# Design review: a nanobody against fission yeast succinate dehydrogenase assembly factor 2

Target, mitochondrial succinate dehydrogenase assembly factor 2 from Schizosaccharomyces pombe: EHTKGDLKRVNRSYETRDAMLARLKYQSRKRGILETDLLLSNFAKDQIDKYPVSLLREYDQLLDEPDWDILYWCSGEREAPEKWKSSQVFKELSKYCRSQRNHTLRMPELF

Starting nanobody (VHH): QVQLVETGGGLVQPGGSLRLSCTASGFSISKYNMHWVRQAPGKGLEWLSSISRFFGIMSYADSVKGRFTISRDNAKNTLYLQMNSLQPDDTAVYFCARSSPGRGYREMDYWGQGTQVTVSS

In silico complex, binder last:
Amino acid sequence: EHTKGDLKRVNRSYETRDAMLARLKYQSRKRGILETDLLLSNFAKDQIDKYPVSLLREYDQLLDEPDWDILYWCSGEREAPEKWKSSQVFKELSKYCRSQRNHTLRMPELF
Amino acid sequence: QVQLVETGGGLVQPGGSLRLSCTASGFSISKYNMHWVRQAPGKGLEWLSSISRFFGIMSYADSVKGRFTISRDNAKNTLYLQMNSLQPDDTAVYFCARSSPGRGYREMDYWGQGTQVTVSS
């Protein structure tokens, strides 16, 4: 069934900005790691609503990195790759994480 | 060997305060997520608070937010729970526990023996 298999393909090239934003907010709260669940969900709540598509795509790529790498890079315990050292989204996430050091966080309400 | 020992429990009147301590040996508390959990008589375990390995992010159950404060002293390898405005329904055995970095309280690998807190007039 040739046509049946084709109809099931999912492709992000049709994703609108609003759909991407919603997906990224969802993915930011579904990491499965205590720190990234808390930090990424709140970062997404607080910071990404007004991002242009180019920054949302950059954040999308960052969320594909292993969460341990993200944490080690943002904390400065390991040097980030050159790709991320020059990234506006990574710089903003790193600043956000450091601003939350020793603060209280909770998972935000769905938004 | 990994060991956690809670101290500081006792009898306190309603409205009173206690500070619980949890001294760790065999590992550094700065390298793990640390948690406080309690068990009231005849009830299941209730997660109270955590402090994370990365960035020291603190979180609290709604039942204790504003009254309890988690903290740690990495030099003394000791976790604390400051408990204020205690009420009779805070009566429980209080446990500290650790989980691997990135894991929450439901994935604890080592527990202390617990310390009894009794809030009674």

The site combines target helices around Leu34–Leu39, Trp68–Ser75 and Cys97–Gln100 with neighbouring loops, notably Arg101–Arg106. The binder's CDR2 supplies most of the starting contacts, while CDR1 touches target Leu34 and CDR3 reaches target Glu35 and Trp68. Residues are numbered sequentially along each chain, not by an antibody scheme.

All structures and binding outcomes here are computed predictions, not assay results. Each mutant is built on the current lead, initially the starting nanobody, and compared with it.

## N33Y+R53Q+F54R

Predicted affinity drops sharply for N33Y+R53Q+F54R. In the lead, binder Asn33 rests on target Leu34, binder Arg53 forms a salt bridge with target Glu77, and binder Phe54 lies against target Glu35, Leu71 and Tyr72. The mutant cannot be placed reliably on the target. A charge on that largely hydrophobic patch is a plausible cause, but the mutations cannot be separated here.

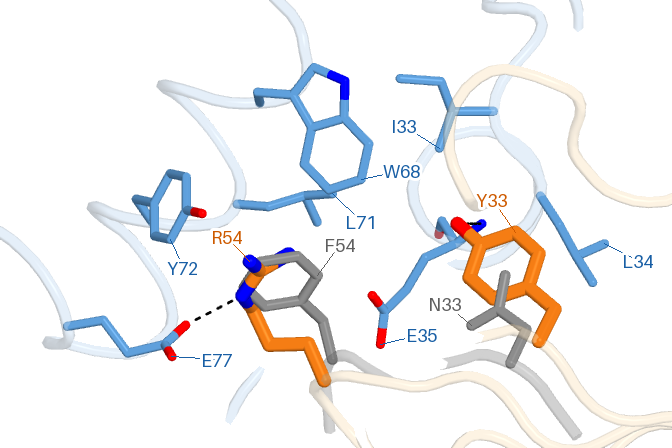
F54R and N33Y near target Leu34, Glu35, Leu71 and Tyr72, with old side chains gray, new ones orange and target residues blue. The close-ups each come from a single predicted structure, whose polar contacts are dashed; the discussion ignores those that don't recur across predictions.

## R53N

Modelled binding by the R53N mutant resembles that of the current lead. The shorter, neutral asparagine gives up the salt bridge to target Glu77 and a backbone hydrogen bond to target Glu35. Meanwhile, binder Arg103 meets target Trp68, and binder Arg106 touches target Gly32 and pairs with Asp37. The lost bonds may be dispensable, or these CDR3 contacts may compensate. Arg53 stays.

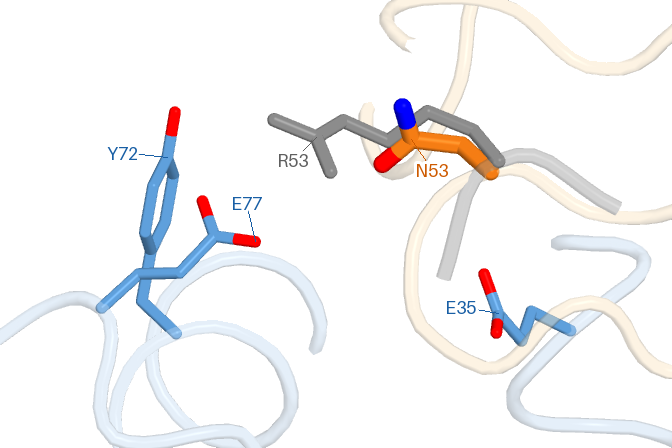
R53N beside target Glu35, Tyr72 and Glu77.

## F54V+F55D+P101N

The binder bearing F54V+F55D+P101N is predicted to engage the target far less tightly than the current lead does. Binder Phe55 normally sits among target Leu39, Cys74, Ser75, Cys97, Arg98 and Arg101, while binder Pro101 leans on target Trp68. No dependable complex emerges for the mutant. Removing both CDR2 rings and offering a carboxylate to that pocket probably undermines the central packing.

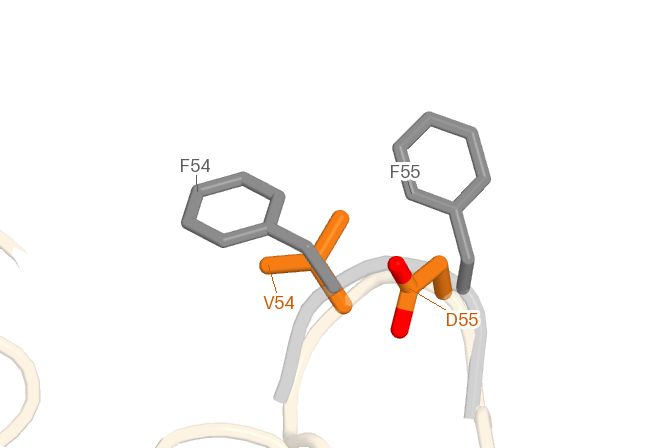
F55D and F54V, with the old binder overlaid on the new pose and no target residue near enough to draw.

## M58I

With M58I, the binder is expected to bind much as before. Binder residue 58 keeps its main-chain hydrogen bonds to target His103 and Leu105, while its packing shifts from target Asn102 and His103 to Thr104. Binder Gly56 gains a backbone bond to target Asn102, and binder Asp62 loses its salt bridge to target Arg106. Backbone pairing may explain the tolerance for a different side chain. The lead is unchanged.

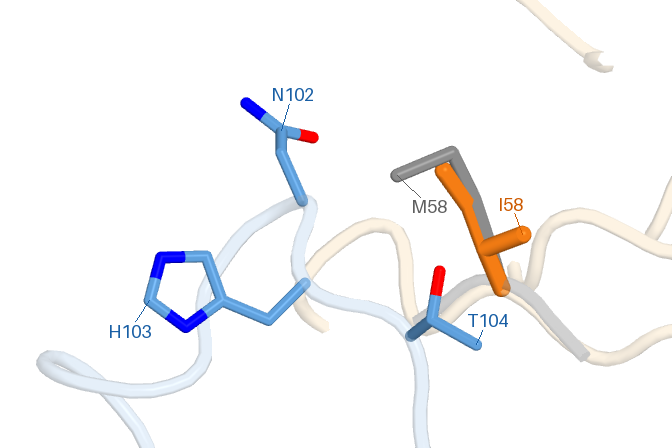
M58I alongside target Asn102, His103 and Thr104.

## S52V+R53K

For S52V+R53K, computed affinity worsens. Binder Lys53 preserves the salt bridge to target Glu77 but not the backbone bond to Glu35. Binder Val52 touches target Leu34 as well as Glu35, while binder Asn33 loses contact with that leucine. Since asparagine is tolerated at 53, a branched, nonpolar valine beside the glutamate is the likelier problem, though it is not tested alone. Neither mutation is kept.

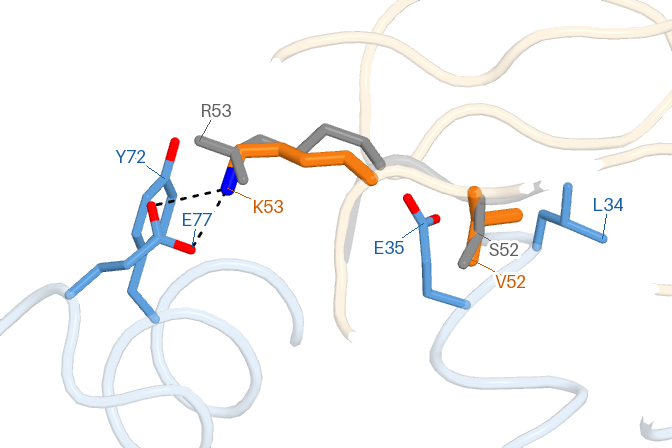
S52V and R53K near target Leu34, Glu35, Tyr72 and Glu77.

## I57Y+G104L

Predicted affinity rises for I57Y+G104L. Binder Tyr57 retains isoleucine's contacts with target Leu38, Leu39, Gln100 and Leu105, adds Glu35, and hydrogen-bonds to the backbone of target Cys97. In CDR3, Leu104 reaches target Gly32, where the binder's glycine had no consistent contact. Binder Phe55 gives up packing against target Leu39 and Arg98. Either mutation could supply the gain, and both enter the current lead.

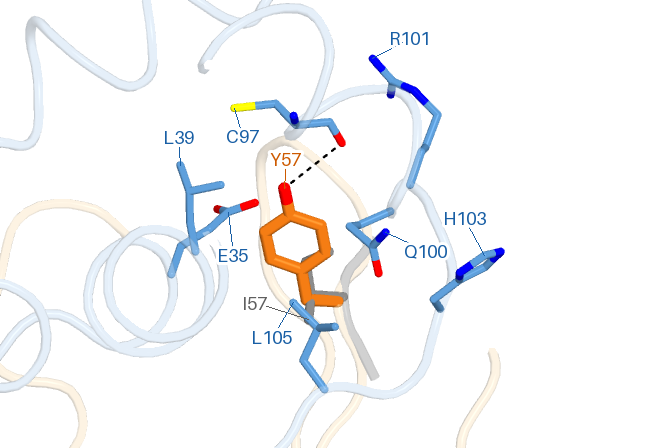
I57Y among target Glu35, Leu39, Cys97, Gln100 and Leu105.

## Y105F

Computed binding by the Y105F mutant is similar to that of the current lead. Binder Tyr105 lies across target Gly32, Ile33 and Leu34. Phenylalanine keeps the Leu34 contact and makes a main-chain hydrogen bond with Gly32, which binder Leu104 no longer touches. The hydroxyl appears unnecessary here, but the mutation is not carried forward.

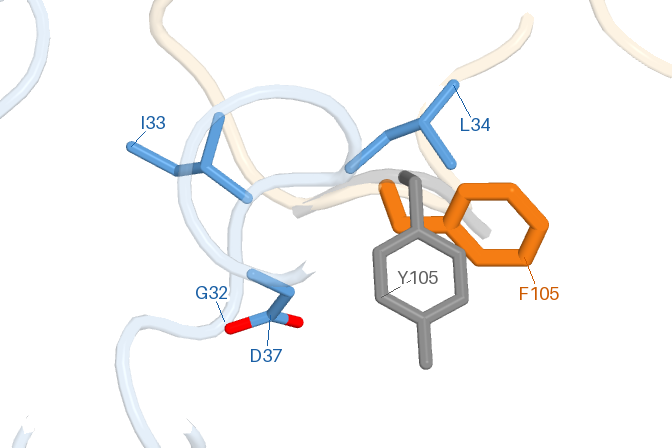
Y105F beside target Gly32, Ile33, Leu34 and Asp37.

## S52R

The binder bearing S52R is modelled as engaging the target far less tightly than the current lead does. Binder Ser52 hydrogen-bonds to target Glu35; arginine makes a salt bridge instead and also touches target Leu34. However, binder Arg53 loses its backbone bond to that glutamate, and binder Asn33 and Phe54 lose contact with target Leu34 and Glu77, respectively. The added bulk seems to disturb the loop more than the charge pairing repays, so serine stays.

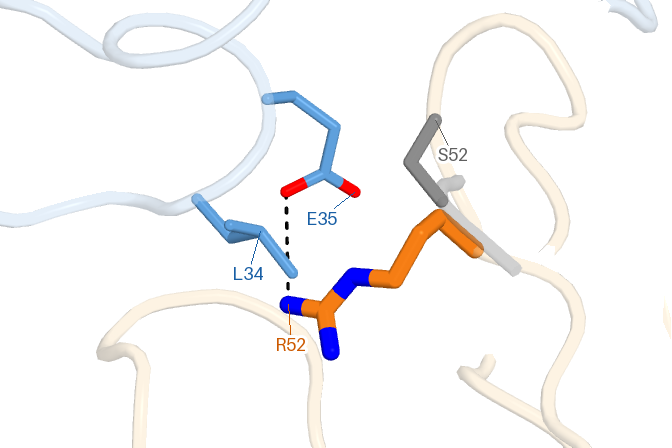
S52R next to target Leu34 and Glu35.

## Y57I+L104G+Y105F

With Y57I+L104G+Y105F, the binder is expected to bind about as well as the current lead, which is retained. Binder Ile57 lacks the bond to target Cys97, Gly104 only grazes the target, and Phe105 makes no lasting contact. Binder Phe55 recovers target Leu39 and Arg98, which may offset those losses. Still, the contacts do not fully explain why undoing an earlier gain costs so little.

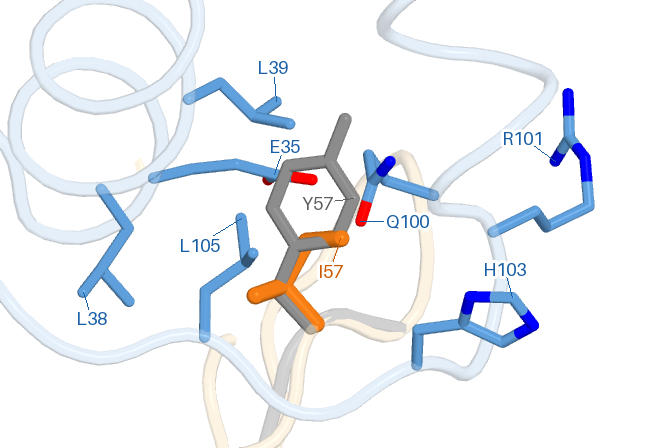
Y57I among target Glu35, Leu38, Leu39, Gln100 and Leu105.

## R103A

For R103A, predicted affinity improves slightly. Arginine and alanine at this CDR3 position both merely brush target Gly32 and Ile33, so the contacts offer no explanation for the small gain. Ala103 joins Tyr57 and Leu104 in the current lead.

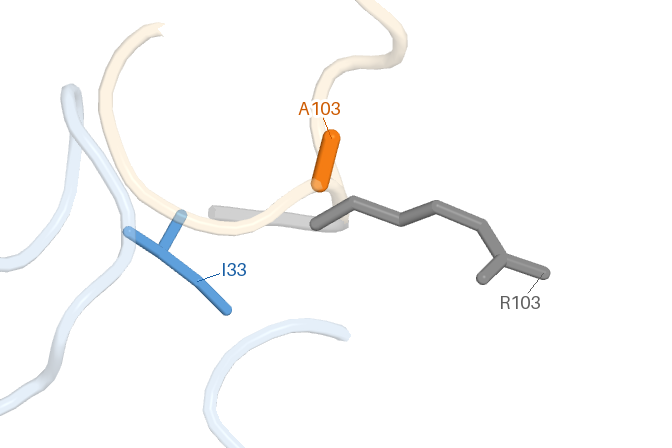
R103A near target Ile33.

## F55Y+Y57M

Computed affinity falls steeply for F55Y+Y57M. Binder Tyr55 adds hydrogen bonds to the backbone of target Cys74 and Ser75, while binder Met57 keeps the packing at its position but loses the bond to target Cys97. Binder Arg53 also loses its backbone bond to target Glu35, and new contacts with target Met107 and Phe111 do not rescue the mutant. Because Ile57 is tolerated without the Cys97 bond, a hydroxyl crowding the pocket at 55 is a reasonable suspect, though methionine may contribute. Both are dropped.

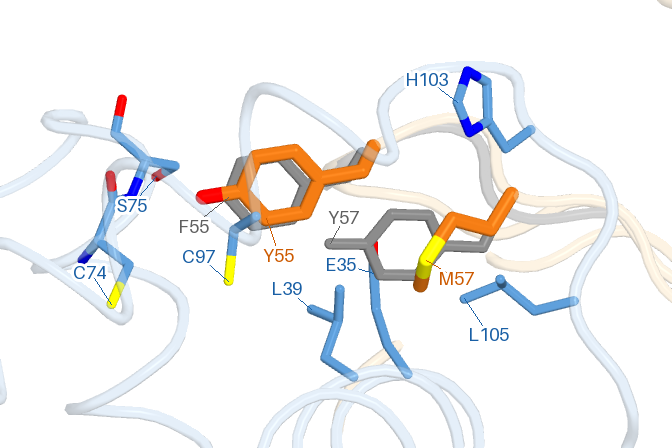
F55Y and Y57M near target Leu39, Cys74, Ser75, Cys97 and Leu105.

## Y57I+M58T

Predicted binding by the Y57I+M58T mutant roughly matches that of the current lead. Binder Ile57 again forgoes the bond to target Cys97 as binder Phe55 regains target Leu39 and Arg98. Binder Thr58 maintains the backbone pairing and adds a hydrogen bond to target Thr104, again suggesting latitude for the side chain at 58. The lead stands.

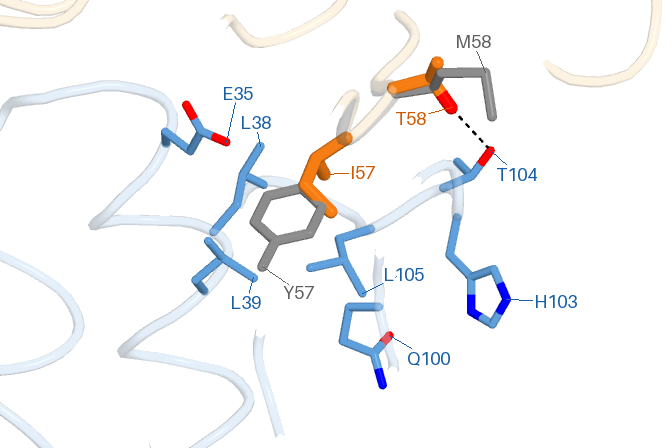
Y57I and M58T beside target Leu38, Leu39, His103, Thr104 and Leu105.

## F54L

The binder bearing F54L is predicted to hold the target far less tightly than the current lead does. Leucine keeps the backbone bonds to target Glu35 and Arg101 and still touches Leu71 and Tyr72, but no longer reaches Glu77. Binder Arg53 loses its bond to target Glu35, and binder Pro101 leaves target Trp68. This single mutation suggests that hydrophobicity alone is insufficient and that the broad, flat ring matters. Phe54 stays.

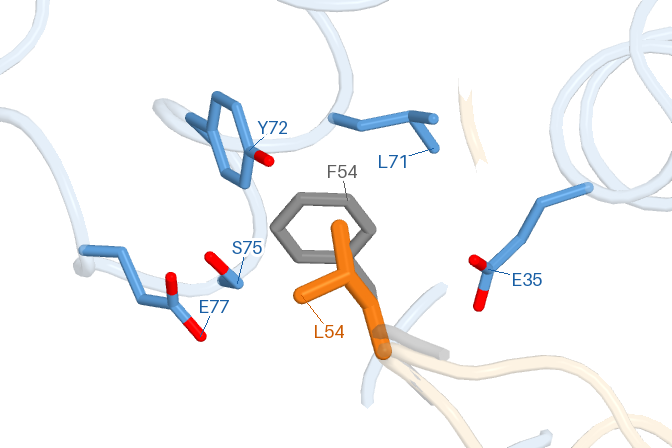
F54L against target Glu35, Leu71, Tyr72, Ser75 and Glu77.

## F54R+F55D

With F54R+F55D, the binder is expected to bind far more weakly. Charged side chains replace the rings that cover target Leu71 and Tyr72 and fill the space by target Cys74 and Cys97. The resulting placement is too uncertain for new contacts to be assigned. Lost packing and the cost of burying charge are likely causes, and the mutant is discarded.

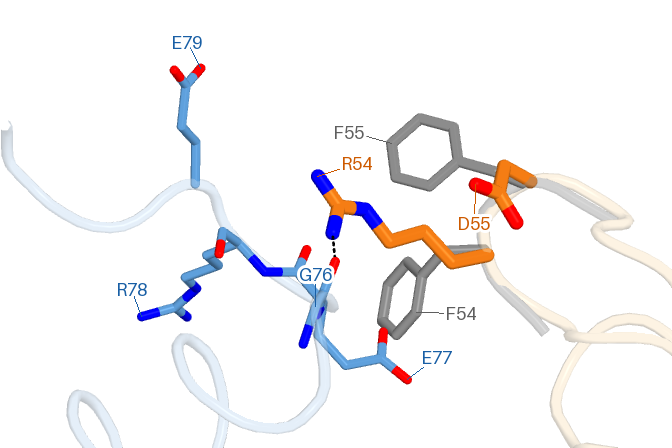
F54R and F55D, with the old binder overlaid on the new pose, near target Gly76, Glu77, Arg78 and Glu79.

## Y57I+G102F+A103R

For Y57I+G102F+A103R, modelled affinity improves. Binder Gly102 only skims target Ile33 and Trp68, whereas Phe102 settles against target Trp68 and Tyr72, and binder Pro101 relinquishes the tryptophan. The other mutations restore starting residues: Arg103 remains peripheral, and with Ile57 present, binder Phe55 again meets target Leu39 and Arg98. The new aromatic packing is the likeliest source of the gain, although G102F is not tested alone. This mutant becomes the current lead.

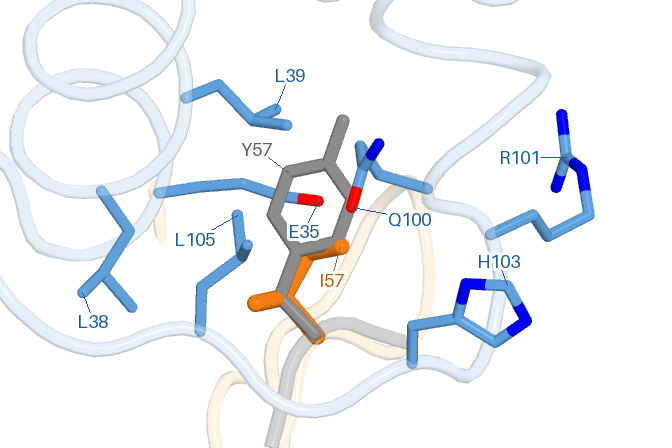
Y57I surrounded by target Leu38, Leu39, Gln100, Arg101 and Leu105.

## M58I+F102P+Y105F

Predicted affinity is much lower for M58I+F102P+Y105F. Binder Pro102 touches target Ile33 and Trp68 but not Tyr72. Binder Phe105 retains only target Leu34, binder Ile58 keeps its backbone pairing, and binder Phe54 loses its backbone bond to target Arg101. M58I and Y105F are each neutral in earlier leads, which points to proline removing the aromatic contact and constraining CDR3, though a combined effect is possible. None is adopted.

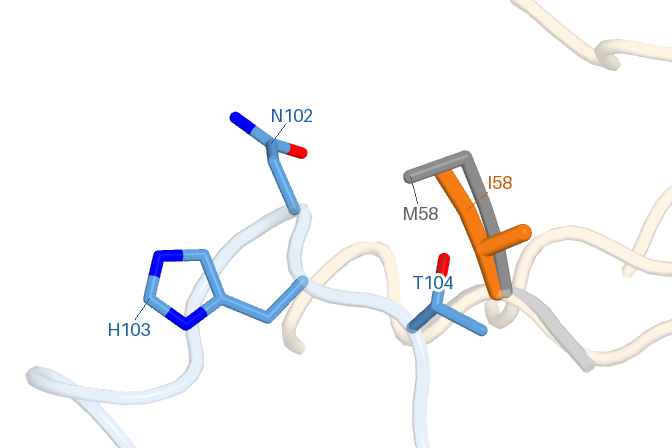
M58I next to target Asn102, His103 and Thr104.

## The final design and what the target wants

The best design overall comes from the Y57I+G102F+A103R mutant. It differs from the starting nanobody only by G102F+G104L and is predicted to bind far better.

Final sequence: QVQLVETGGGLVQPGGSLRLSCTASGFSISKYNMHWVRQAPGKGLEWLSSISRFFGIMSYADSVKGRFTISRDNAKNTLYLQMNSLQPDDTAVYFCARSSPFRLYREMDYWGQGTQVTVSS

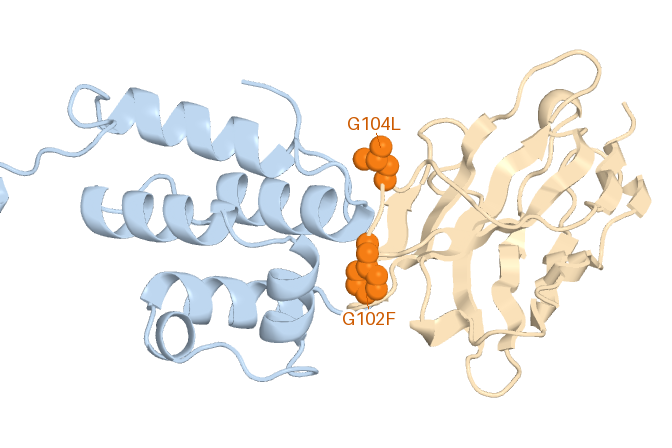
The final complex, with the target pale blue, the binder pale orange and the side chains changed by G102F+G104L as orange spheres.

The predictions favor an interface carried by CDR2. Binder Phe54 covers target Leu71 and Tyr72, and binder Phe55 fills the pocket around target Cys74 and Cys97, although only Phe54 is tested by a single mutation. A small, hydrogen-bonding serine suits binder position 52 beside target Glu35. Binder position 57 accepts isoleucine or tyrosine against target Leu38, Leu39 and Leu105, while 58 pairs with the target backbone and tolerates several side chains.

In CDR3, the predictions favor hydrophobic side chains in place of glycine: an aromatic at 102 against target Trp68 and Tyr72, and leucine at 104 by target Gly32. Binder positions 53, 103 and 105 appear more forgiving. The changes to avoid, on this computed evidence, are extra bulk at 52, loss of the ring at 54, and combinations that put charge at 54 or 55, tyrosine at 55 or proline at 102, even where they add a salt bridge or hydrogen bond.